# Fitting a minibinder around a tryptophan on an IrrE-like domain

A tryptophan juts from a helix of this target, an IrrE N-terminal-like domain-containing protein, offering a broad, flat ring for a binder to lean on. A script made substitutions in a 63-residue minibinder against this site, each round building on the best design so far, the current lead. All structures were modeled, and the effects on binding are estimates that no experiment has tested.

Target sequence: MNDNPFEALHSFIAQIPAIENIAGTGIDEAGLWWLKFKIDIRHPLAWQVVQELGHVVNHLSINDRLPTVFYPVSPPPYMNGGPQEFLSWVIENKHKDFKPDDLKTWLEGRLPRPVSDELEWLADDEDDY

Starting binder: QEERSPHGRLTREEFKLFFSWAIAKIKKLKDPERREIAINFVKDTARLQGFDVDELNFEELLQ

This is the structural model for those sequences.
């Protein structure tokens, strides 16, 4: 009960290339939660990471099963370096019964495996070992 | 007029930087399906932030 409900999701997302900091989390009494992090858009994998997260979290045309959204937001303090060096990004959950651990499970099943291996994010151009 | 962003909307300057970054990446995508997905992501982001998607002129920028 006293455990951080974001611990597993936080640890998972922190392994993803280009994600620099988990800048914050929040959960309200209704169970709606958010997780905010920075992606360094200068990182060579930043675009691939944004595309893959968007595919899972924002659900493509048939992805009604996830009640989540992923989008960039103004960072606080956003004046330090600005968007061309960093963007802040948020994942929001809109359904009370969808938990951070559920999102981790969905991401783990759809993102490159392992997410910490930069070569897996470049699969089109990379030889496996 | 939607107030859908719980964390502060991008400023116009921040959106322009995001847009420029995304367009540069989309121009390098060869797979038409991936290009369309990426274009829709940028359009959806613009709509969420309250920007006019029709003013973005994707066809000209991606030539």
């Amino acid at each position: 009960m006293n455990d951080n409900p974001f611990e597993a999701l936080h640890s998972f997302i922190a392994q993803i290339p280009a994600i620099e900091n988990i800048a914050g989390t929040g959960i309200d009494e209704a169970g709606l939660w958010w997780l905010k992090f920075k992606i360094d858009i200068r990182h060579p994998l930043a675009w691939q990471v944004v595309q893959e997260l968007g595919h899972v979290v924002n659900h493509l045309s048939i992805n009604d099963r996830l009640p989540t959204v992923f989008y960039p937001v103004s960072p606080p303090p956003y004046m330090n370096g600005g968007p061309q060096e960093f963007l802040s990004w948020v994942i929001e959950n809109k359904h009370k019964d969808f938990k951070p651990d559920d999102l981790k499970t969905w991401l783990e099943g759809r993102l490159p495996r392992p997410v910490s291996d930069e070569l897996e994010w470049l699969a089109d151009d990379e030889d496996d070992y | 007029q939607e107030e859908r962003s719980p964390h502060g909307r991008l400023t116009r300057e921040e959106f322009k930087l995001f847009f420029s970054w995304a367009i540069a990446k989309i121009k390098k995508l060869k797979d038409p399906e991936r290009r369309e997905i990426a274009i829709n992501f940028v359009k959806d982001t613009a709509r969420l932030q309250g920007f006019d998607v029709d003013e973005l002129n994707f066809e000209e920028l991606l030539q």

At the start, the binder's first helix lay against that tryptophan, W47, and reached the target's W89. Its second helix also met W47 and ran on to the target strand carrying Y71 and P72, while its opening loop touched the target's V73 and S74.

## Round 1: F41I/Q49H/D52L

In the binder's second helix, F41 rested on the target's V50 and W89, and Q49 hydrogen-bonded to the backbone of P72. Binder loop residue D52 had no steady partner.

Predicted binding was essentially unchanged, so the starting design stayed. I41 lost W89 and only grazed the target, while H49 kept the backbone bond and added contacts with Y71 and V73. Gains and losses may have canceled.

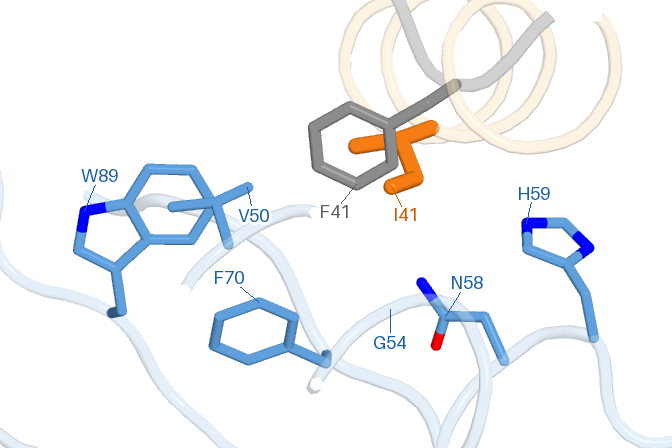
F41I, with the old side chain in gray, the new one in orange, and target residues including V50 and W89 in blue. Each close-up shows one of several predicted models, with close polar atoms joined by dashes; the text goes by what most predictions agree on, which may be fewer bonds.

## Round 2: R9L/E14H

R9, in the binder's opening loop, brushed the target's S74. E14, in the first helix, hydrogen-bonded to that serine and touched P83.

By the model, the variant was about as likely to bind, and it was dropped. H14 kept the bond and reached the target's P75 and L87. The loop's backbone bond to S74 passed from binder G8 to T11, suggesting a rearrangement with little net benefit.

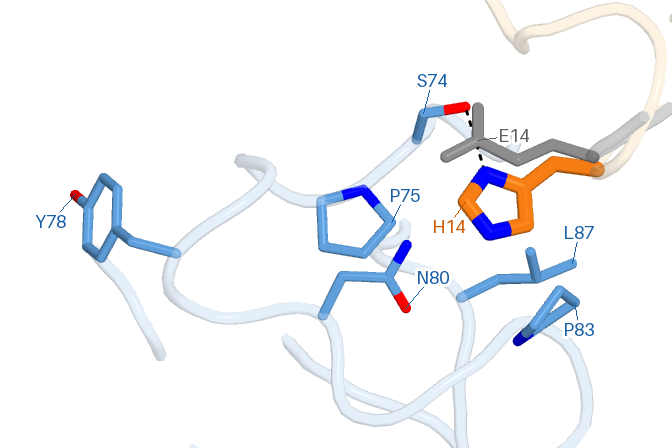
E14H beside the target's S74, P75, P83 and L87.

## Round 3: E14Q/T45A

Binder E14, the partner of target S74, changed again, along with second-helix T45, which sat against the target's P72.

The pair was predicted to boost binding and became the current lead. Q14 still bonded to S74 but now leaned on the target's F86, and A45 retained P72. Removing a charge near an acidic target may have helped, as may a smaller side chain against the proline; the two effects were not separated.

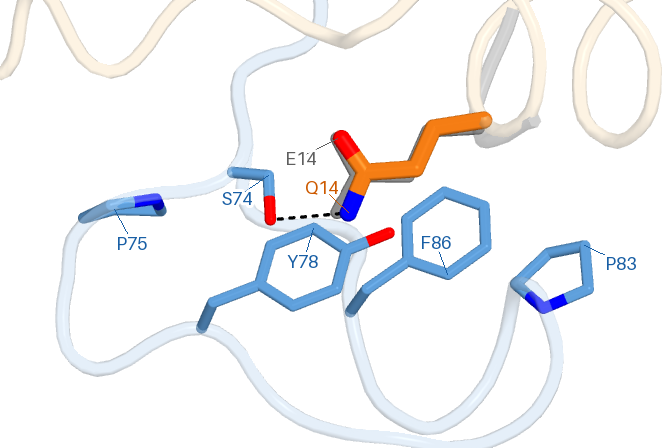
E14Q with the target's S74, P83 and F86.

## Round 4: R4V/D44T/A45Y

Binder R4 lay in the opening loop without a steady contact. In the second helix, D44 hydrogen-bonded to the target's H59, and A45 touched P72.

The model made this variant far less likely to bind, and it was discarded. T44 lost the bond, while Y45 pressed against the target's Y71, P72 and W89. More contact need not mean a better fit: the tyrosine may have crowded a spot suited to small residues.

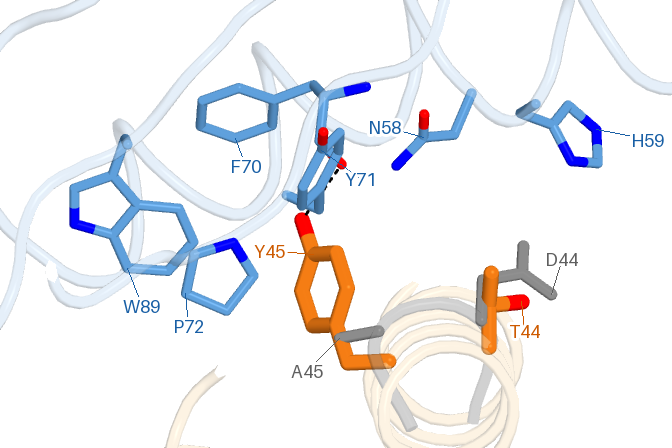
A45Y and D44T near the target's H59, Y71, P72 and W89.

## Round 5: F18D/L29F/D31E

F18, in the binder's first helix, nestled among the target's P72, L87 and W89. In the loop after that helix, L29 skimmed target W47 and Q51, and D31 had no steady partner.

These substitutions were predicted to diminish binding sharply and were rejected. The model could not place the binder reliably. F18D is the likeliest cause, since burying a carboxylate among nonpolar side chains is costly, although it was not tested alone.

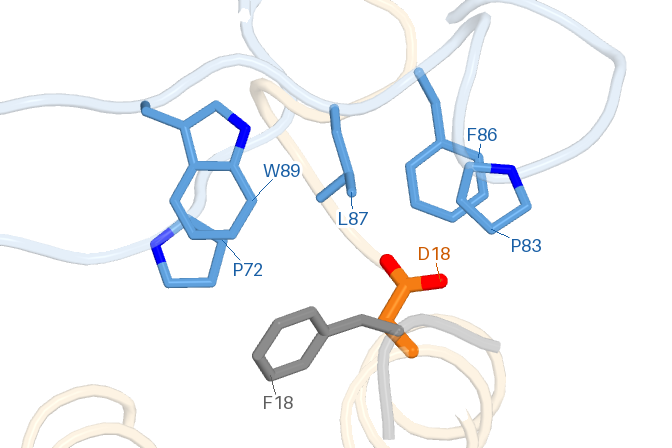
F18D laid onto the earlier design's pose, among the target's P72, L87 and W89.

## Round 6: K28R/D31T/L48F

K28, ending the binder's first helix, lightly touched the target's D128, and binder D31 was unengaged. Second-helix L48 lay on the target's Y71.

Predicted binding held level, and the current lead stood. F48 extended to the target's V69, R28 made no lasting contact, and T31 just reached D127. Position 48 seemed to tolerate a larger hydrophobic group without clearly profiting.

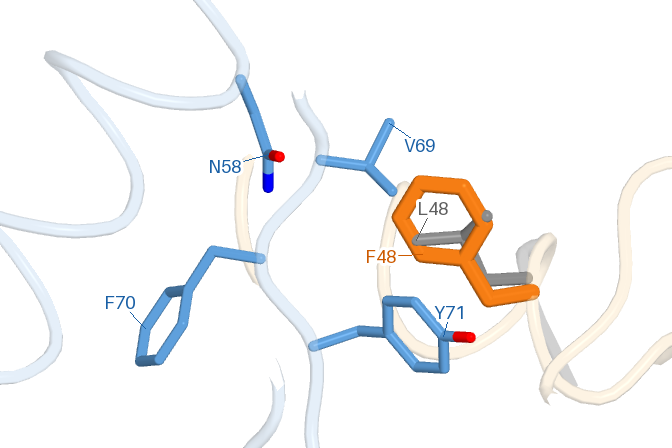
L48F next to the target's V69 and Y71.

## Round 7: E3Q/Q14M/W21Q/I26L

Binder E3, in the opening loop, grazed the target's W34. Along the first helix, Q14 bonded to target S74, W21 spanned I41, A46, W47 and W89, and I26 touched W47.

The result was much less likely to bind, by the model, and was set aside. No dependable bound arrangement emerged. Trading the broad ring of W21 for a polar amide plausibly removed an anchor, though methionine at 14 also gave up glutamine's hydrogen-bonding group.

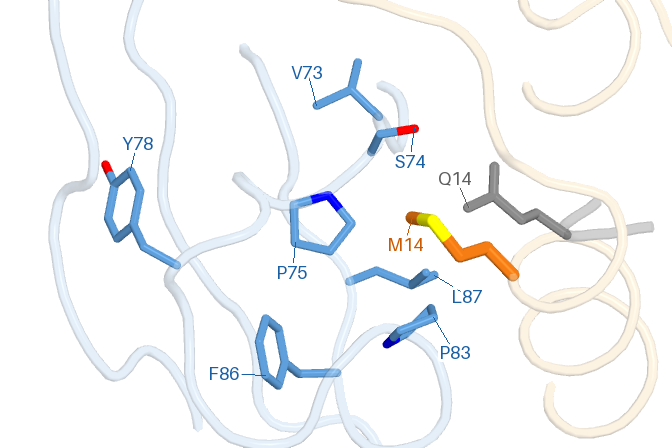
Q14M with the target's S74, P83 and F86.

## Round 8: E3Y/L10I/F41M

In the binder's opening loop, E3 was near the target's W34, and L10 contacted P72, V73, S74, F86 and L87. Binder F41 now covered the target's V50, G54, F70 and W89.

The combination was predicted to diminish binding and was not kept. Y3 gained a hydrogen bond to the target's E92, but I10 lost F86 and L87. Neither M41 nor W21 reached target W89, and Q14 lost its bond to S74. Thinner hydrophobic packing probably outweighed the gain at the edge.

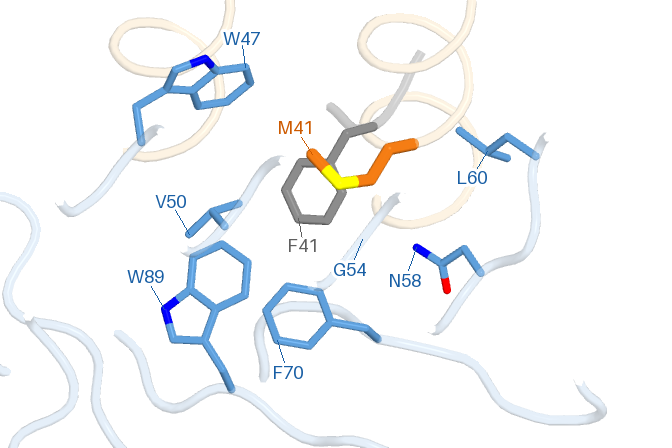
F41M amid the target's W47, V50, G54 and W89.

## Round 9: E3Y/L17F/D31S/A45S

First-helix L17 rested on the target's P83 and F86, and binder A45 on P72. Of the binder's loop residues, E3 brushed target W34 and D31 had no steady contact.

The variant came out neither more nor less likely to bind, by the model, leaving the current lead in place. Y3 again bonded to the target's E92, F17 shifted to I41 and L87, and S45 loosened from P72. Binder F18 lost L87, so the new ring may merely have taken over its neighbor's contact.

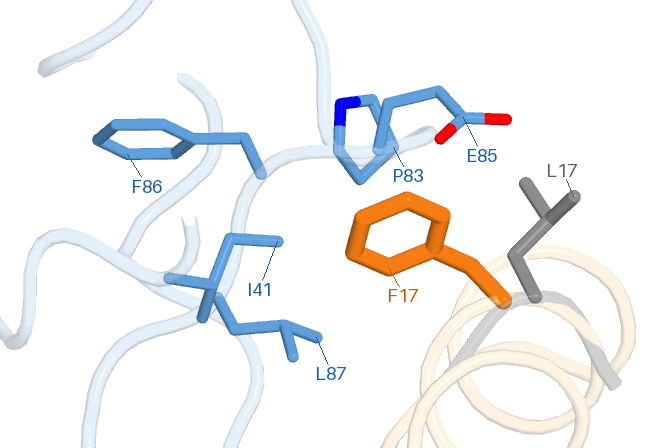
L17F with the target's I41, P83, F86 and L87.

## Round 10: E3D/A38L

Binder E3 had only its faint contact with the target's W34, while A38, in the second helix, sat directly against W47.

Binding became less likely, by the model, and neither substitution was retained. D3 had no steady partner. L38 touched the target's W47 and Q51, but binder W21 lost A46, hinting that the extra bulk nudged the neighboring helix out of place.

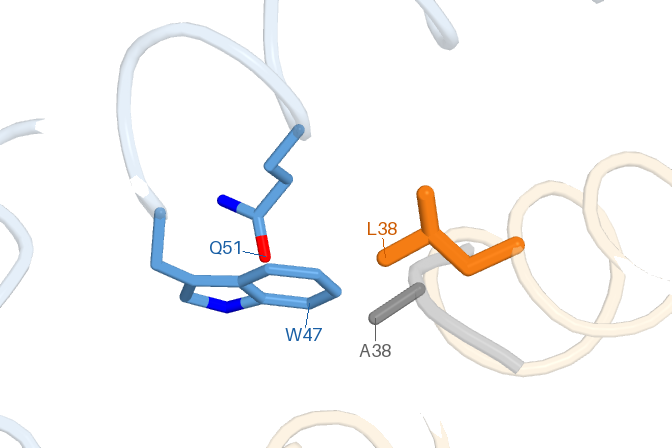
A38L facing the target's W47 and Q51.

## Round 11: E33K/F41I/L48M

All three positions lay in the binder's second helix. E33 had no stable contact, F41 covered the target's V50, G54, F70 and W89, and L48 met Y71.

Together they were predicted to boost binding, and all were carried forward. I41 settled along the target's V50, Q51, G54 and H59, and M48 kept Y71. New hydrogen bonds joined binder R34 to target Q51 and binder D44 to target N58. K33 found no steady partner, though its charge may have suited the target's acidic tail. F41I had also appeared in the neutral round 1, so any benefit from it seemed to depend on its neighbors.

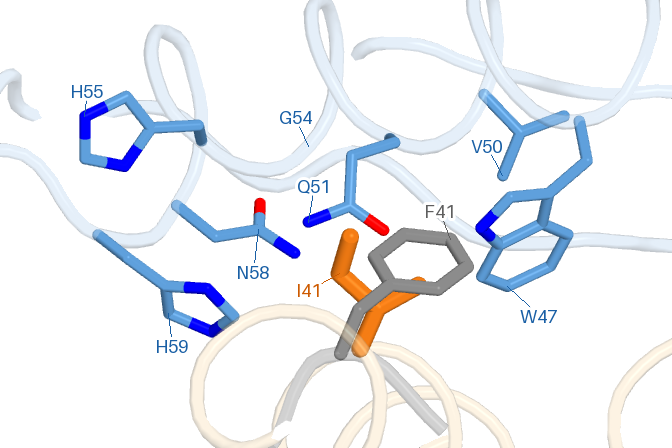
F41I alongside the target's V50, Q51, G54 and H59.

## Round 12: L29Y/D31S/D44V

In the loop connecting the binder's first two helices, L29 skimmed the target's W47 and Q51, and D31 grazed D127. Binder D44 hydrogen-bonded to target N58 and H59.

This design was more likely to bind, by the model, and took over as the current lead. Y29 both packed against and hydrogen-bonded to W47 and Q51. S31 bonded to the target's D128 and, backbone to backbone, to D125, while V44 rested on N58. Tyrosine's ring and hydroxyl probably suited this partly polar patch, and removing aspartates may have eased repulsion from the acidic tail.

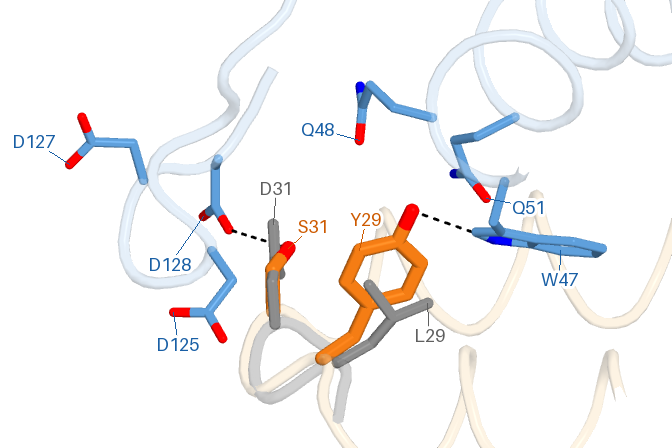
L29Y and D31S with the target's W47, Q51, D125 and D128.

## Round 13: P6K/K25D/F51Y

Binder P6, in the opening loop, just reached the target's E92, and first-helix K25 lay across W47. Binder loop residue F51 made no steady contact.

A steep drop in binding was predicted, so the current lead remained. K6 brushed the target's W34, D25 still touched W47, and Y51 stayed unengaged. These contacts did not explain the drop. Possibly the loop needed proline's stiffness, or aspartate was a poor substitute for lysine's long, positive side chain.

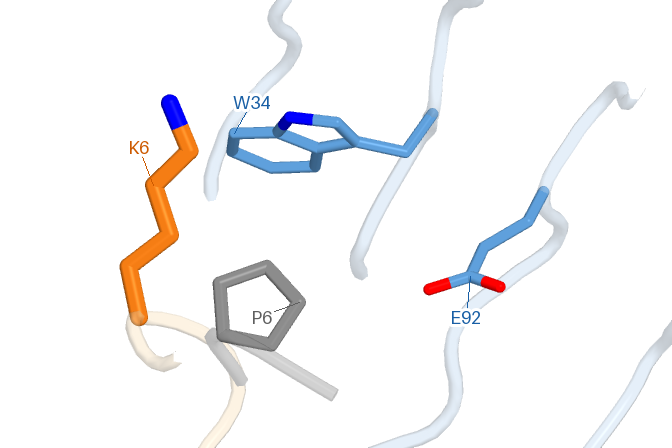
P6K near the target's W34 and E92.

## Round 14: K25I/R34Q/V44F

Binder K25 rested on the target's W47, and V44 on N58. Second-helix R34 hydrogen-bonded to target Q51 and the backbone of D127, and lay against Y129.

The set was predicted to diminish binding greatly and was abandoned. I25 kept W47 and F44 added the target's V69, but Q34 held only Q51. Binder K30 and K33 also lost their contacts with the target's tail, suggesting that arginine's reach and charge had helped hold that region.

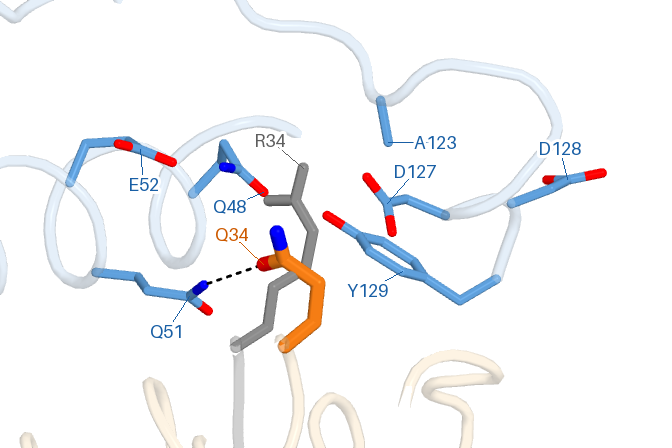
R34Q with the target's Q51, E52, D127 and Y129.

## Round 15: A38G/N40E/Q49N/L61A

In the binder's second helix, A38 now only grazed the target's W47 and Q51, N40 brushed N58, H59 and I62, and Q49 bonded to the P72 backbone. Third-helix L61 had no steady contact.

The model predicted a boost in binding, and the variant became the current lead. E40 hydrogen-bonded to and leaned on the target's H59, while G38, N49 and A61 behaved much like their predecessors. Binder W21 gained target W89, and binder I41 gained W47. Glutamate's longer reach may have helped, or glycine may have allowed a closer approach.

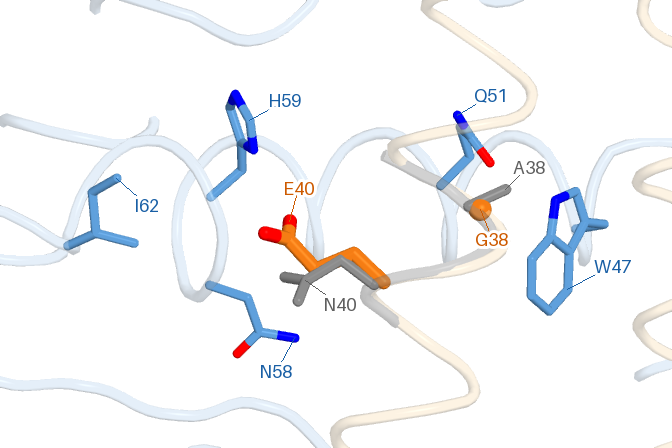
N40E and A38G beside the target's W47, Q51 and H59.

## Round 16: Q14E/L17F/R34L

Binder Q14 bonded to the target's S74 and touched F86, while L17 lay on P83 and F86. Binder R34 formed a salt bridge with target E52, bonded to Q51 and rested on Y129.

By the model, this variant was less likely to bind, and it was not adopted. E14 kept S74 and F17 met the target's I41, P83 and Q84, but both left F86, as did binder L10. L34 made only glancing contacts. Losing the salt bridge, uncovering F86, or both could account for the decline.

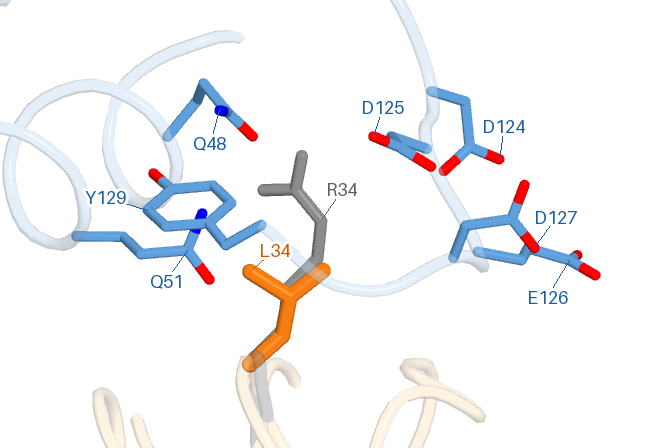
R34L near the target's Q51, D125, D127 and Y129.

## What this target wants from a binder

The best design came from round 15 and was far more likely to bind than the start, by the model. It carried E14Q/L29Y/D31S/E33K/A38G/N40E/F41I/D44V/T45A/L48M/Q49N/L61A.

Final binder: QEERSPHGRLTREQFKLFFSWAIAKIKKYKSPKRREIGIEIVKVAARMNGFDVDELNFEEALQ

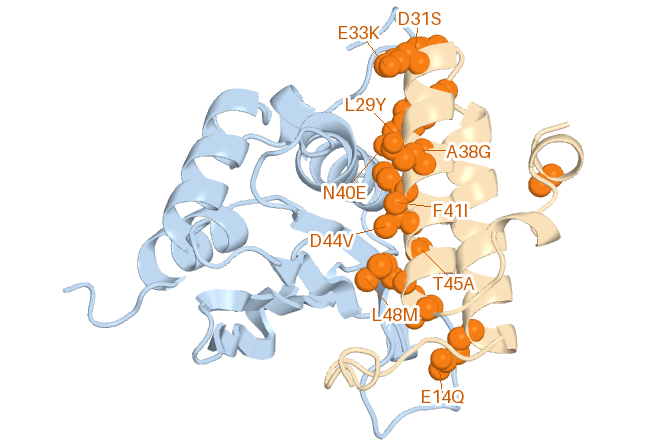
The final complex, with the target in pale blue, the binder in pale orange, and side chains that differ from the start as orange spheres.

Substitutions always came in groups, so preferences at single positions are inferences. The predictions favored a hydrophobic center, with binder L10, F18 and W21 covering the target's P72, F86, L87, W89 and W47. Binder A22, K25, I26, Y29 and I41 completed the enclosure of W47. Small side chains suited binder positions 38 and 45, while position 48 accepted several hydrophobic residues against the target's Y71.

Around that center, the predictions favored well-placed polar groups: binder H7 for the target's K36 and E92, a neutral amide at 14 for S74, glutamate at 40 for H59, and a hydrogen-bond donor at 49 for the P72 backbone. Near the target's E52 and acidic tail, they favored the long, positive side chains of binder K30, K33 and R34.

The changes to avoid, by the model, were polar replacements for binder F18 or W21, bulk at 38 or 45, and the loss of K25 or R34. Each appeared only in designs predicted to bind less well.